# Tuning a nanobody against a VOC family protein

The target is a VOC family protein from Gammaproteobacteria.

Target sequence: MRTDTMLFARDVVATSRWYQDFLGMQSGHGGSEFEMLMDGDTLLLELHEIDADHNHGVSTTTPLGHGVLVFVHVDDPRAALGRARELGIEVLSDLQYNEQANMTEFTVRDPNGYAICICKSHWT

Starting nanobody, numbered sequentially rather than by an antibody scheme: QVQLQESGGGLVEAGGSLRLSCLGSGLGFQYYAIGWFRQAPGKEREFVASINPSGTRTNYADSVKGRFTISRDNAKNTVYLQMSSLKPEDTAVYYCAGAYTETWSVWGQGTQVTVSS

Backbone model:
């Protein structure tokens, strides 16, 4: 069993560019209606425009960015934080070491209001 | 932090044309939706036009549809408002504003547009 996550975006092109610039994901589809964000051959996230005709029952009048937290595991969270700052990305929680989880992490806000936690586990 | 600066305002005769510019400085301008608003003396600020971050979608107030065109050049960190067929009723201070998510949280200082009859 696996899951795929689709985030609704007000501007799929700009949101895709944001994930590519910030996290090095690659565009796997492109276009203004739908996007697949990839790491090589691995699908990481899907983006879909807000559209009443293709909403899968999701309300287009409800504010985005609630009820979900997306975790992205990276090799170097400190380097990622540096890129976030170079790009002017809003940091919601600064870089911290979570001793109980043995993880280094920080959290940013994407262009649609979703909280994105950038993290690395230090377990061997 | 994004900062916005309007330019291109001035005095123009009715029926004339004028192009306003909104220059973004700071990081992340390409991720902001940009809107133009205007405020005449003694009136509330009103929406004029907006453009999404990628430039693929635009919105216009009914009062300016067919006369004004919003566009953007993210390579130059600039949004334009091309105003044509100007009327005395278009006289106002014009502001550009930016929204990273849904809220117009960044505002320019404004540029005066005066349309004489």
């Amino acid at each position: 069993m696996r899951t795929d996550t689709m985030l609704f975006a007000r501007d799929v092109v700009a949101t895709s560019r944001w994930y590519q610039d910030f996290l090095g994901m690659q565009s796997g589809h492109g276009g203004s209606e739908f996007e697949m964000l990839m790491d090589g051959d691995t699908l990481l996230l899907e983006l879909h425009e807000i559209d009443a005709d293709h909403n899968h029952g999701v309300s287009t009048t409800t504010p985005l960015g609630h009820g979900v937290l997306v975790f992205v595991h990276v090799d170097d969270p400190r380097a990622a934080l540096g890129r976030a700052r170079e790009l002017g990305i809003e940091v919601l929680s600064d870089l911290q070491y979570n001793e109980q989880a043995n993880m280094t992490e920080f959290t940013v806000r994407d262009p649609n209001g979703y909280a994105i936690c950038i993290c690395k586990s230090h377990w061997t | 932090q994004v900062q916005l600066q309007e330019s291109g305002g001035g005095l123009v005769e009715a029926g004339g044309s004028l192009r306003l510019s909104c220059l973004g400085s700071g990081l992340g301008f390409q991720y902001y939706a940009i809107g133009w608003f205007r405020q005449a003396p003694g009136k509330e600020r009103e929406f004029v036009a907006s453009i999404n971050p990628s430039g693929t979608r635009t919105n216009y107030a009914d009062s300016v549809k067919g006369r004004f065109t919003i566009s953007r050049d993210n390579a130059k960190n600039t949004v334009y408002l091309q105003m044509s067929s100007l009327k005395p009723e278009d006289t106002a201070v014009y502001y550009c504003a930016g929204a990273y998510t849904e809220t117009w949280s960044v505002w320019g200082q404004g540029t005066q547009v005066t349309v004489s009859s």

All structures and binding outcomes here are computed predictions, not laboratory measurements.

## CDR1 and the tyrosine in CDR3

Round 1 combines p.Leu27Met, p.Tyr31Arg and p.Tyr100Phe in the nanobody, and predicted affinity falls. In the starting design, Leu27 rests against the target's Glu86 and Gly88, while Tyr31 lies against target Trp18 and hydrogen-bonds to Asp21. The binder's Tyr100 hydrogen-bonds to target Trp18 and the backbone of Arg109, which phenylalanine, lacking a hydroxyl, cannot do. The variant has no reliable placement on the target, so its new contacts are unknown and no single mutation can be blamed. The starting design remains the template, the best design so far, on which the next round builds.

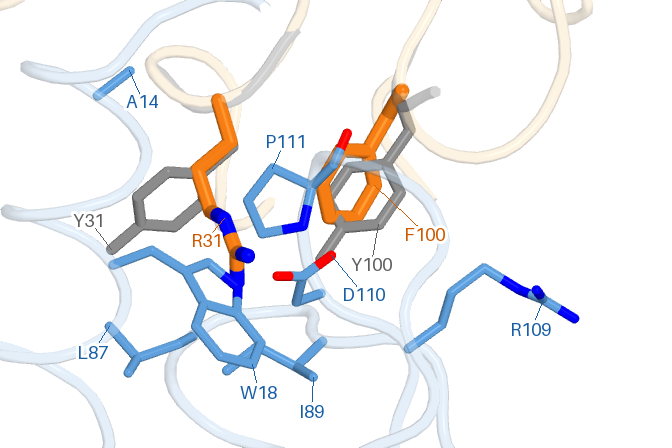
The mutations p.Tyr100Phe and p.Tyr31Arg laid onto the template's pose, with old side chains in gray, new ones in orange, and target residues including Trp18, Arg109 and Pro111 in blue. These views use one predicted model apiece and draw its polar contacts as dashes; the text goes by what most predictions agree on, which may be fewer bonds.

Round 2 pairs p.Leu27Ile with p.Gly28Arg and is predicted to impair binding. In the template, Gly28 only grazes target Leu87, next to where the binder's Leu27 meets target Glu86. Isoleucine branches closer to the backbone than leucine, and arginine adds bulk and charge where there was no side chain. Either could disturb CDR1, but the modelled complex is too uncertain to tell.

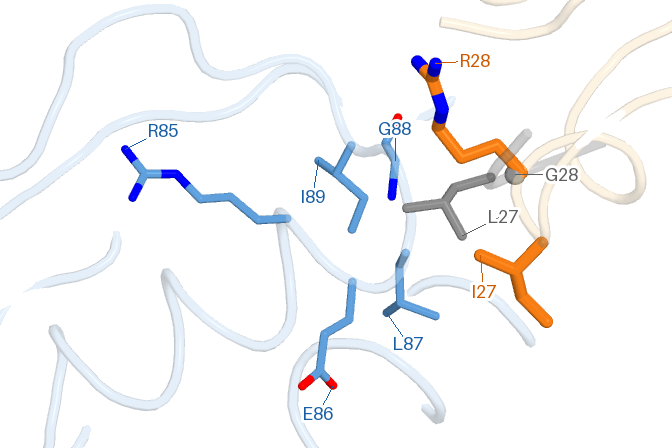
The mutations p.Leu27Ile and p.Gly28Arg laid onto the template's pose, beside target residues Arg85 to Ile89.

Round 3 makes p.Tyr100Ser alone, giving a poorer predicted binder with no dependable pose. Besides making hydrogen bonds, the template's Tyr100 sets its ring against target Asp110 and Pro111. Serine keeps a hydroxyl but is much shorter, which suggests that the site needs the ring's surface, its reach, or both.

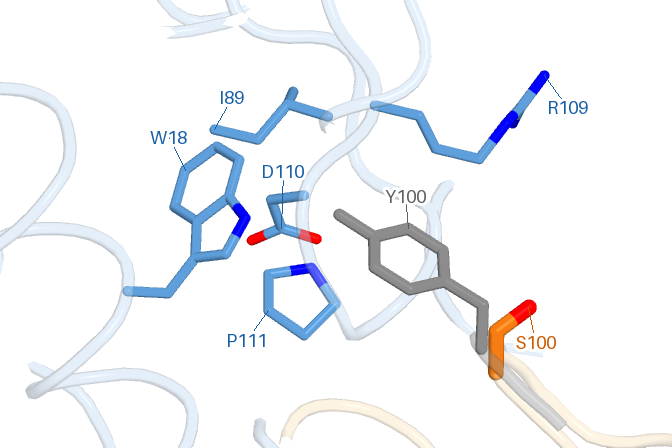
The mutation p.Tyr100Ser with target Trp18, Ile89, Arg109, Asp110 and Pro111.

## CDR2 and its neighbouring loops

Round 4 brings in p.Leu27Phe, p.Gln30Asn and p.Ser54Tyr, which together are expected to reduce affinity. The template's Gln30 only brushes target Asp21, but its Ser54 hydrogen-bonds to target Asp11 through both backbone and side chain, and touches Val13. A tyrosine may be too large for that close fit. The variant cannot be placed with confidence, however, and the CDR1 mutations may also contribute.

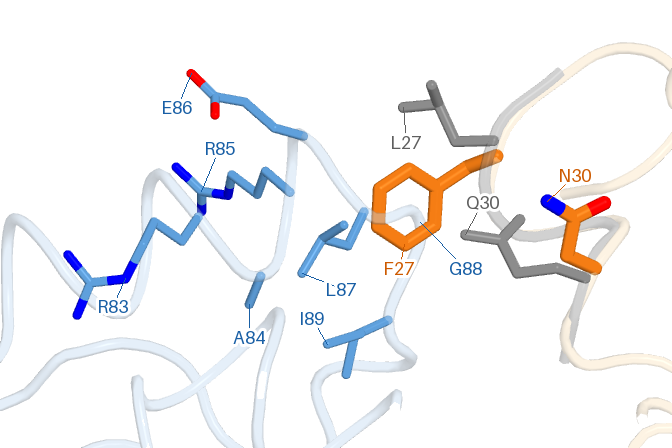
The mutations p.Leu27Phe and p.Gln30Asn laid onto the template's pose, with target residues Arg83 to Ile89.

In round 5, with p.Pro53Gly, p.Thr56Ser and p.Ser105Thr, predicted affinity drops. Of the original residues, only Pro53 makes steady contact, sitting against target Asp11 and Ala14. Glycine removes that ring and frees the backbone, but there is no trustworthy pose to show the consequences, and the effects of the three mutations cannot be separated.

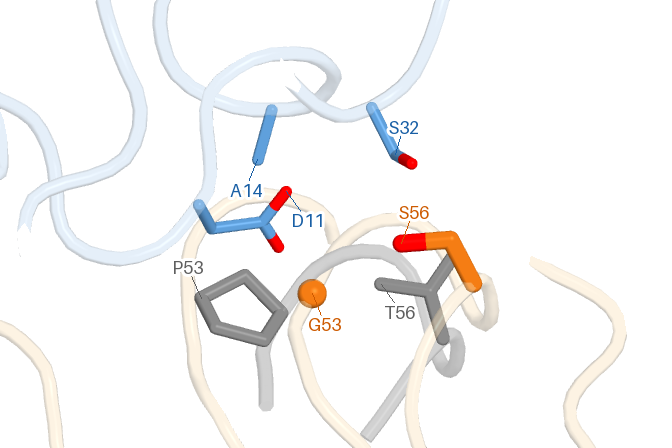
The mutations p.Pro53Gly and p.Thr56Ser with target Asp11, Ala14 and Ser32.

## CDR3 between the target's Arg10 and Pro111

Round 6 tries p.Tyr100Asp with p.Thr101Tyr, and the pair is predicted to weaken binding. Aspartate gives up the ring at position 100 and puts a negative charge near target Asp110. The binder's Thr101 skims target Arg10 and the stretch from Arg109 to Gly113, where a tyrosine may not fit. Both explanations are inferences, since no clear binding mode emerges.

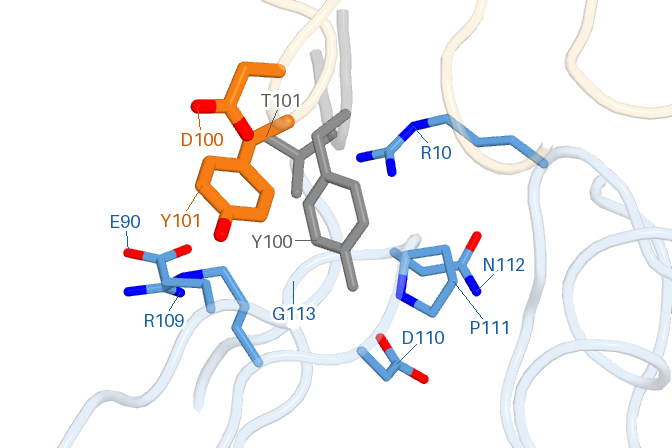
The mutations p.Thr101Tyr and p.Tyr100Asp laid onto the template's pose, near target Arg10, Glu90 and Arg109 to Gly113.

Round 7 combines p.Leu27Thr, p.Tyr100Phe and p.Glu102Gln, and yields a poorer predicted binder. The template's Glu102 forms a salt bridge with target Arg10 and touches Pro63. Glutamine has a similar shape but no charge, while the other mutations shrink residue 27 and remove the Tyr100 hydroxyl. Any of these losses could matter, and the variant's position is unresolved. The starting design is still the template.

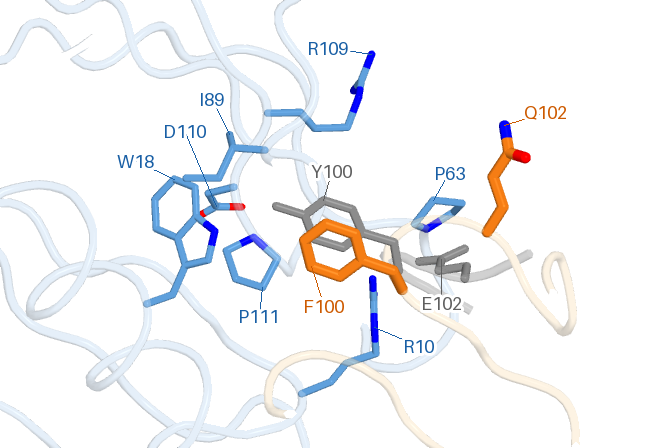
The mutations p.Tyr100Phe and p.Glu102Gln with target residues including Arg10, Trp18, Pro63 and Pro111.

## Along the target helix that carries Trp18

Round 8 makes p.Gln30Phe alone, which is expected to enhance affinity. Where glutamine hardly reaches target Asp21, phenylalanine lies against Ala14 and Arg17 on the same helix. An alanine methyl group and the hydrocarbon stem of an arginine offer a good seat for an aromatic ring, and this probably explains the gain. Elsewhere, the binder's Arg57 picks up a hydrogen bond to the backbone of target Arg10, while Leu27 loses touch with target Gly88 and Glu102 with target Pro63. This variant becomes the template.

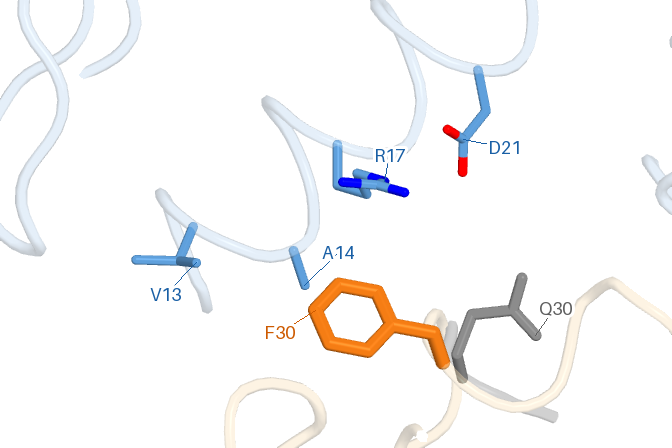
The mutation p.Gln30Phe with target Val13, Ala14, Arg17 and Asp21.

Round 9 adds p.Gly28Ala and p.Tyr31Met, and predicted affinity falls sharply. The template's Tyr31 lies against target Arg17 and Trp18 and hydrogen-bonds to Asp21. Methionine offers neither the flat ring nor the hydroxyl. Alanine at 28, close to target Leu87, may also restrict a loop shape that glycine allows. With no credible pose, both possibilities stay open, and the pair is dropped.

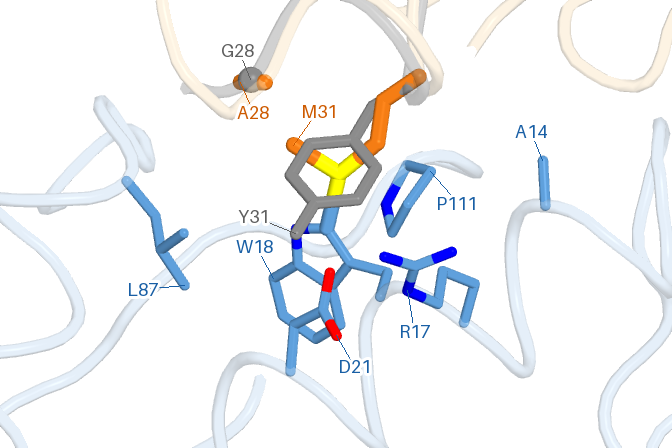
The mutations p.Tyr31Met and p.Gly28Ala with target residues including Arg17, Trp18, Asp21 and Leu87.

Round 10, with p.Ser54Thr and p.Tyr100Phe, gives a far poorer predicted binder that cannot be reliably positioned. Threonine adds a methyl group where Ser54 meets target Asp11 and Val13. Phenylalanine removes the hydroxyl that reaches target Trp18 and Arg109. Every variant carrying Phe100 has fared worse, which hints that the hydroxyl matters, though none carries that mutation alone. The template is unchanged.

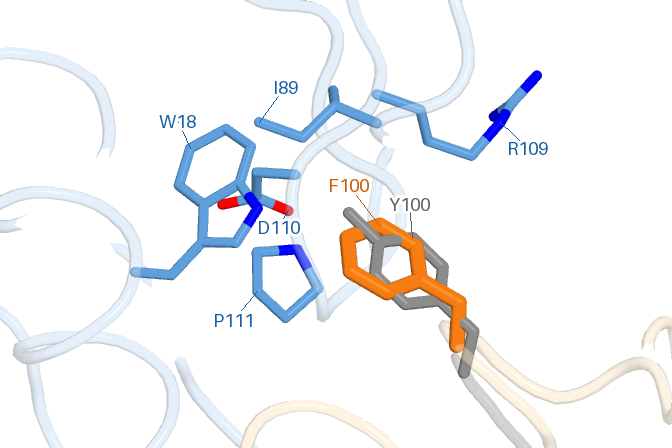
The mutation p.Tyr100Phe with target Trp18, Ile89 and Arg109 to Pro111.

## Around the target's Arg10 and Asp11

Round 11 introduces p.Arg57Lys and p.Thr101Ala, and is predicted to improve binding. Lys57 keeps the arginine's hydrogen bond to the backbone of target Arg10. It also forms salt bridges with target Glu49, a partner of Arg57 in the starting design, and with Asp51, so its charge is well matched to this acidic patch. In CDR3, Thr101 had been leaning on target Pro111. Ala101 instead makes a backbone-to-backbone hydrogen bond with that proline and touches target Arg109, perhaps because a smaller side chain lets the loop come closer. Either mutation could be responsible, and both join the template.

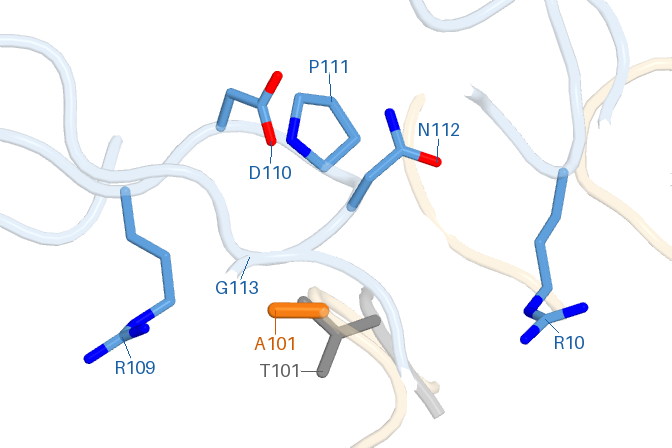
The mutation p.Thr101Ala with target Arg10 and Arg109 to Gly113.

Round 12 applies p.Tyr31Ile, p.Lys57Arg and p.Glu102Tyr, a set expected to reduce affinity greatly. Isoleucine cannot reproduce the hydrogen bond from Tyr31 to target Asp21, and tyrosine cannot replace the salt bridge from Glu102 to target Arg10. Arginine at 57 keeps the positive charge and was accommodated in earlier templates, so the other two mutations seem likelier causes. No firm pose is available to check this, and none of the three is kept.

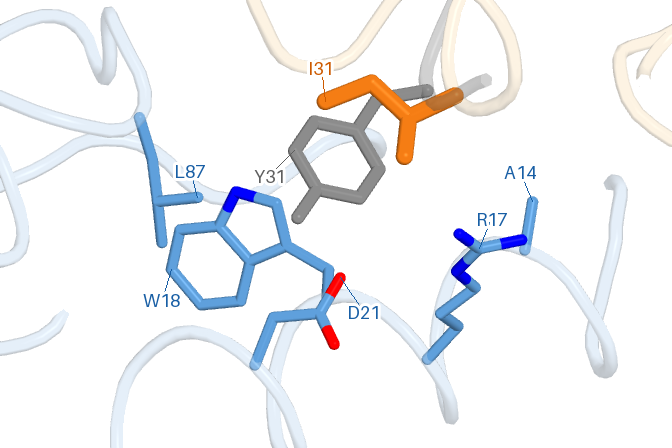
The mutation p.Tyr31Ile laid onto the template's pose, with target residues including Arg17, Trp18 and Asp21.

Round 13 combines p.Asn52Ser, p.Pro53Gly and p.Ala99Arg, and predicted affinity rises. Ser52 hydrogen-bonds to target Asp11 as asparagine did, and also nestles against it. Gly53 trades the proline's contact with target Asp11 and Ala14 for a backbone hydrogen bond to Asp11. This makes chemical sense, because glycine has the backbone NH that proline lacks. The binder's Lys57 also settles against target Glu49, while Leu27 loses contact with target Leu87.

Residue 99 has no lasting contact before or after, so the contacts do not explain any part it plays. Gly53 also appeared in the poorer variant of round 5, so its value may depend on the surrounding sequence. All three mutations pass into the template.

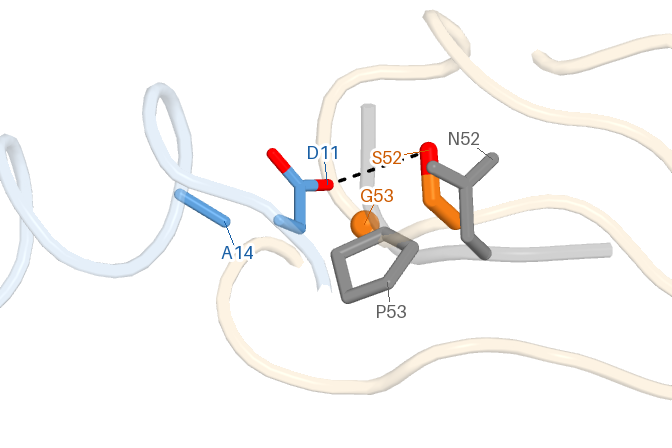
The mutations p.Pro53Gly and p.Asn52Ser with target Asp11 and Ala14.

## The CDR1 and CDR3 face

Round 14 pairs p.Phe30Val with p.Tyr100Ser and is predicted to impair binding severely. The template's Phe30 spans target Val13, Ala14 and Arg17, whereas valine reaches only Arg17. Ser100 loses the hydrogen bonds to target Trp18 and Arg109, and merely grazes Glu90 and Pro111. The binder's Tyr32 comes against target Pro111, but Ala101 loses its contact with target Arg109. The small side chains apparently cannot cover the surface that the rings do, and the template keeps both aromatics.

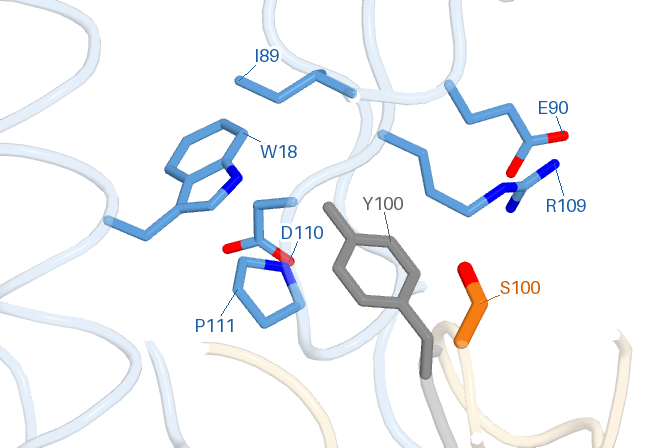
The mutation p.Tyr100Ser with target residues including Trp18, Glu90, Arg109 and Pro111.

With p.Gly28Glu and p.Ala101Leu in round 15, predicted affinity falls steeply. Ala101 sits against target Arg109 with its backbone bonded to Pro111, and a leucine could push the chains apart. Glutamate at 28, near target Leu87, again replaces a glycine that CDR1 may need. The predicted complex is too uncertain to distinguish these causes, and both mutations are discarded.

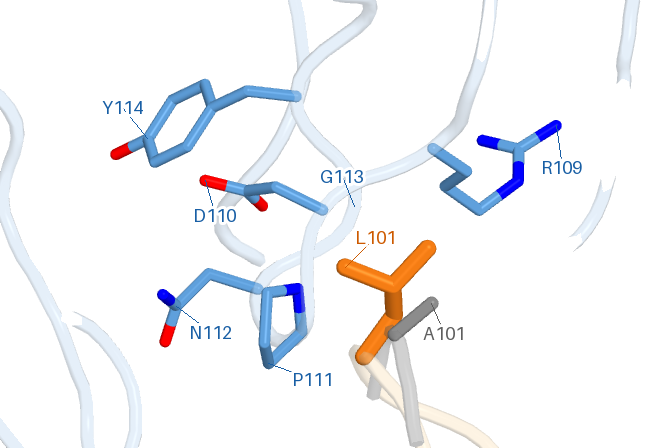
The mutation p.Ala101Leu laid onto the template's pose, beside target residues Arg109 to Tyr114.

Round 16 makes p.Thr103Glu, and predicted affinity is essentially unchanged. Neither threonine nor glutamate at this CDR3 position makes a persistent contact with the target, which fits the neutral result. The template keeps Thr103.

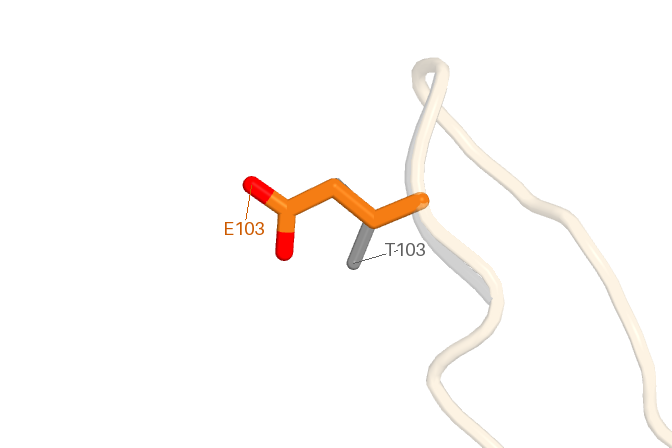
The mutation p.Thr103Glu, with no target residue close enough to be drawn.

## The whole interface

The best design overall is the one from round 13, carrying p.Gln30Phe, p.Asn52Ser, p.Pro53Gly, p.Arg57Lys, p.Ala99Arg and p.Thr101Ala. It is a far better predicted binder than the starting nanobody, although confidence in its modelled interface is moderate.

Final sequence: QVQLQESGGGLVEAGGSLRLSCLGSGLGFFYYAIGWFRQAPGKEREFVASISGSGTKTNYADSVKGRFTISRDNAKNTVYLQMSSLKPEDTAVYYCAGRYAETWSVWGQGTQVTVSS

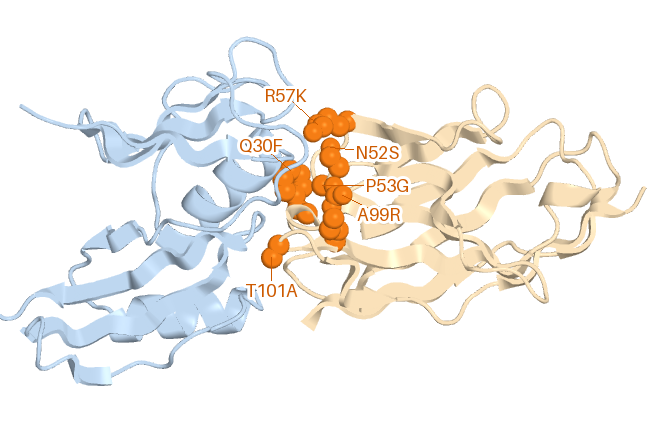
The final complex, with the target in pale blue, the binder in pale orange, and side chains that differ from the start as orange spheres.

The predictions favor aromatic side chains at binder positions 30, 31 and 100. Phe30 covers the target helix at Val13, Ala14 and Arg17. Tyr31 combines ring contact with a hydrogen bond to target Asp21, and Tyr100 links target Trp18 to the stretch from Arg109 to Pro111. The evidence is cleanest at 30 and 100, where single mutations isolate the effect.

Where the binder's backbone meets the target, the predictions favor small residues: Ser52, Gly53 and Ser54 around target Asp11, and Ala101 against target Pro111. They also favor complementary charges, with Lys57 facing target Glu49 and Asp51, and Glu102 pairing with target Arg10 while hydrogen-bonding to the backbone of Leu64.

The changes to avoid, judging mostly from combined mutations, are replacing Tyr31 or Tyr100, adding bulk at 28, 54 or 101, and removing the charge at 102. Position 103 tolerates a glutamate but gains no predicted affinity from it.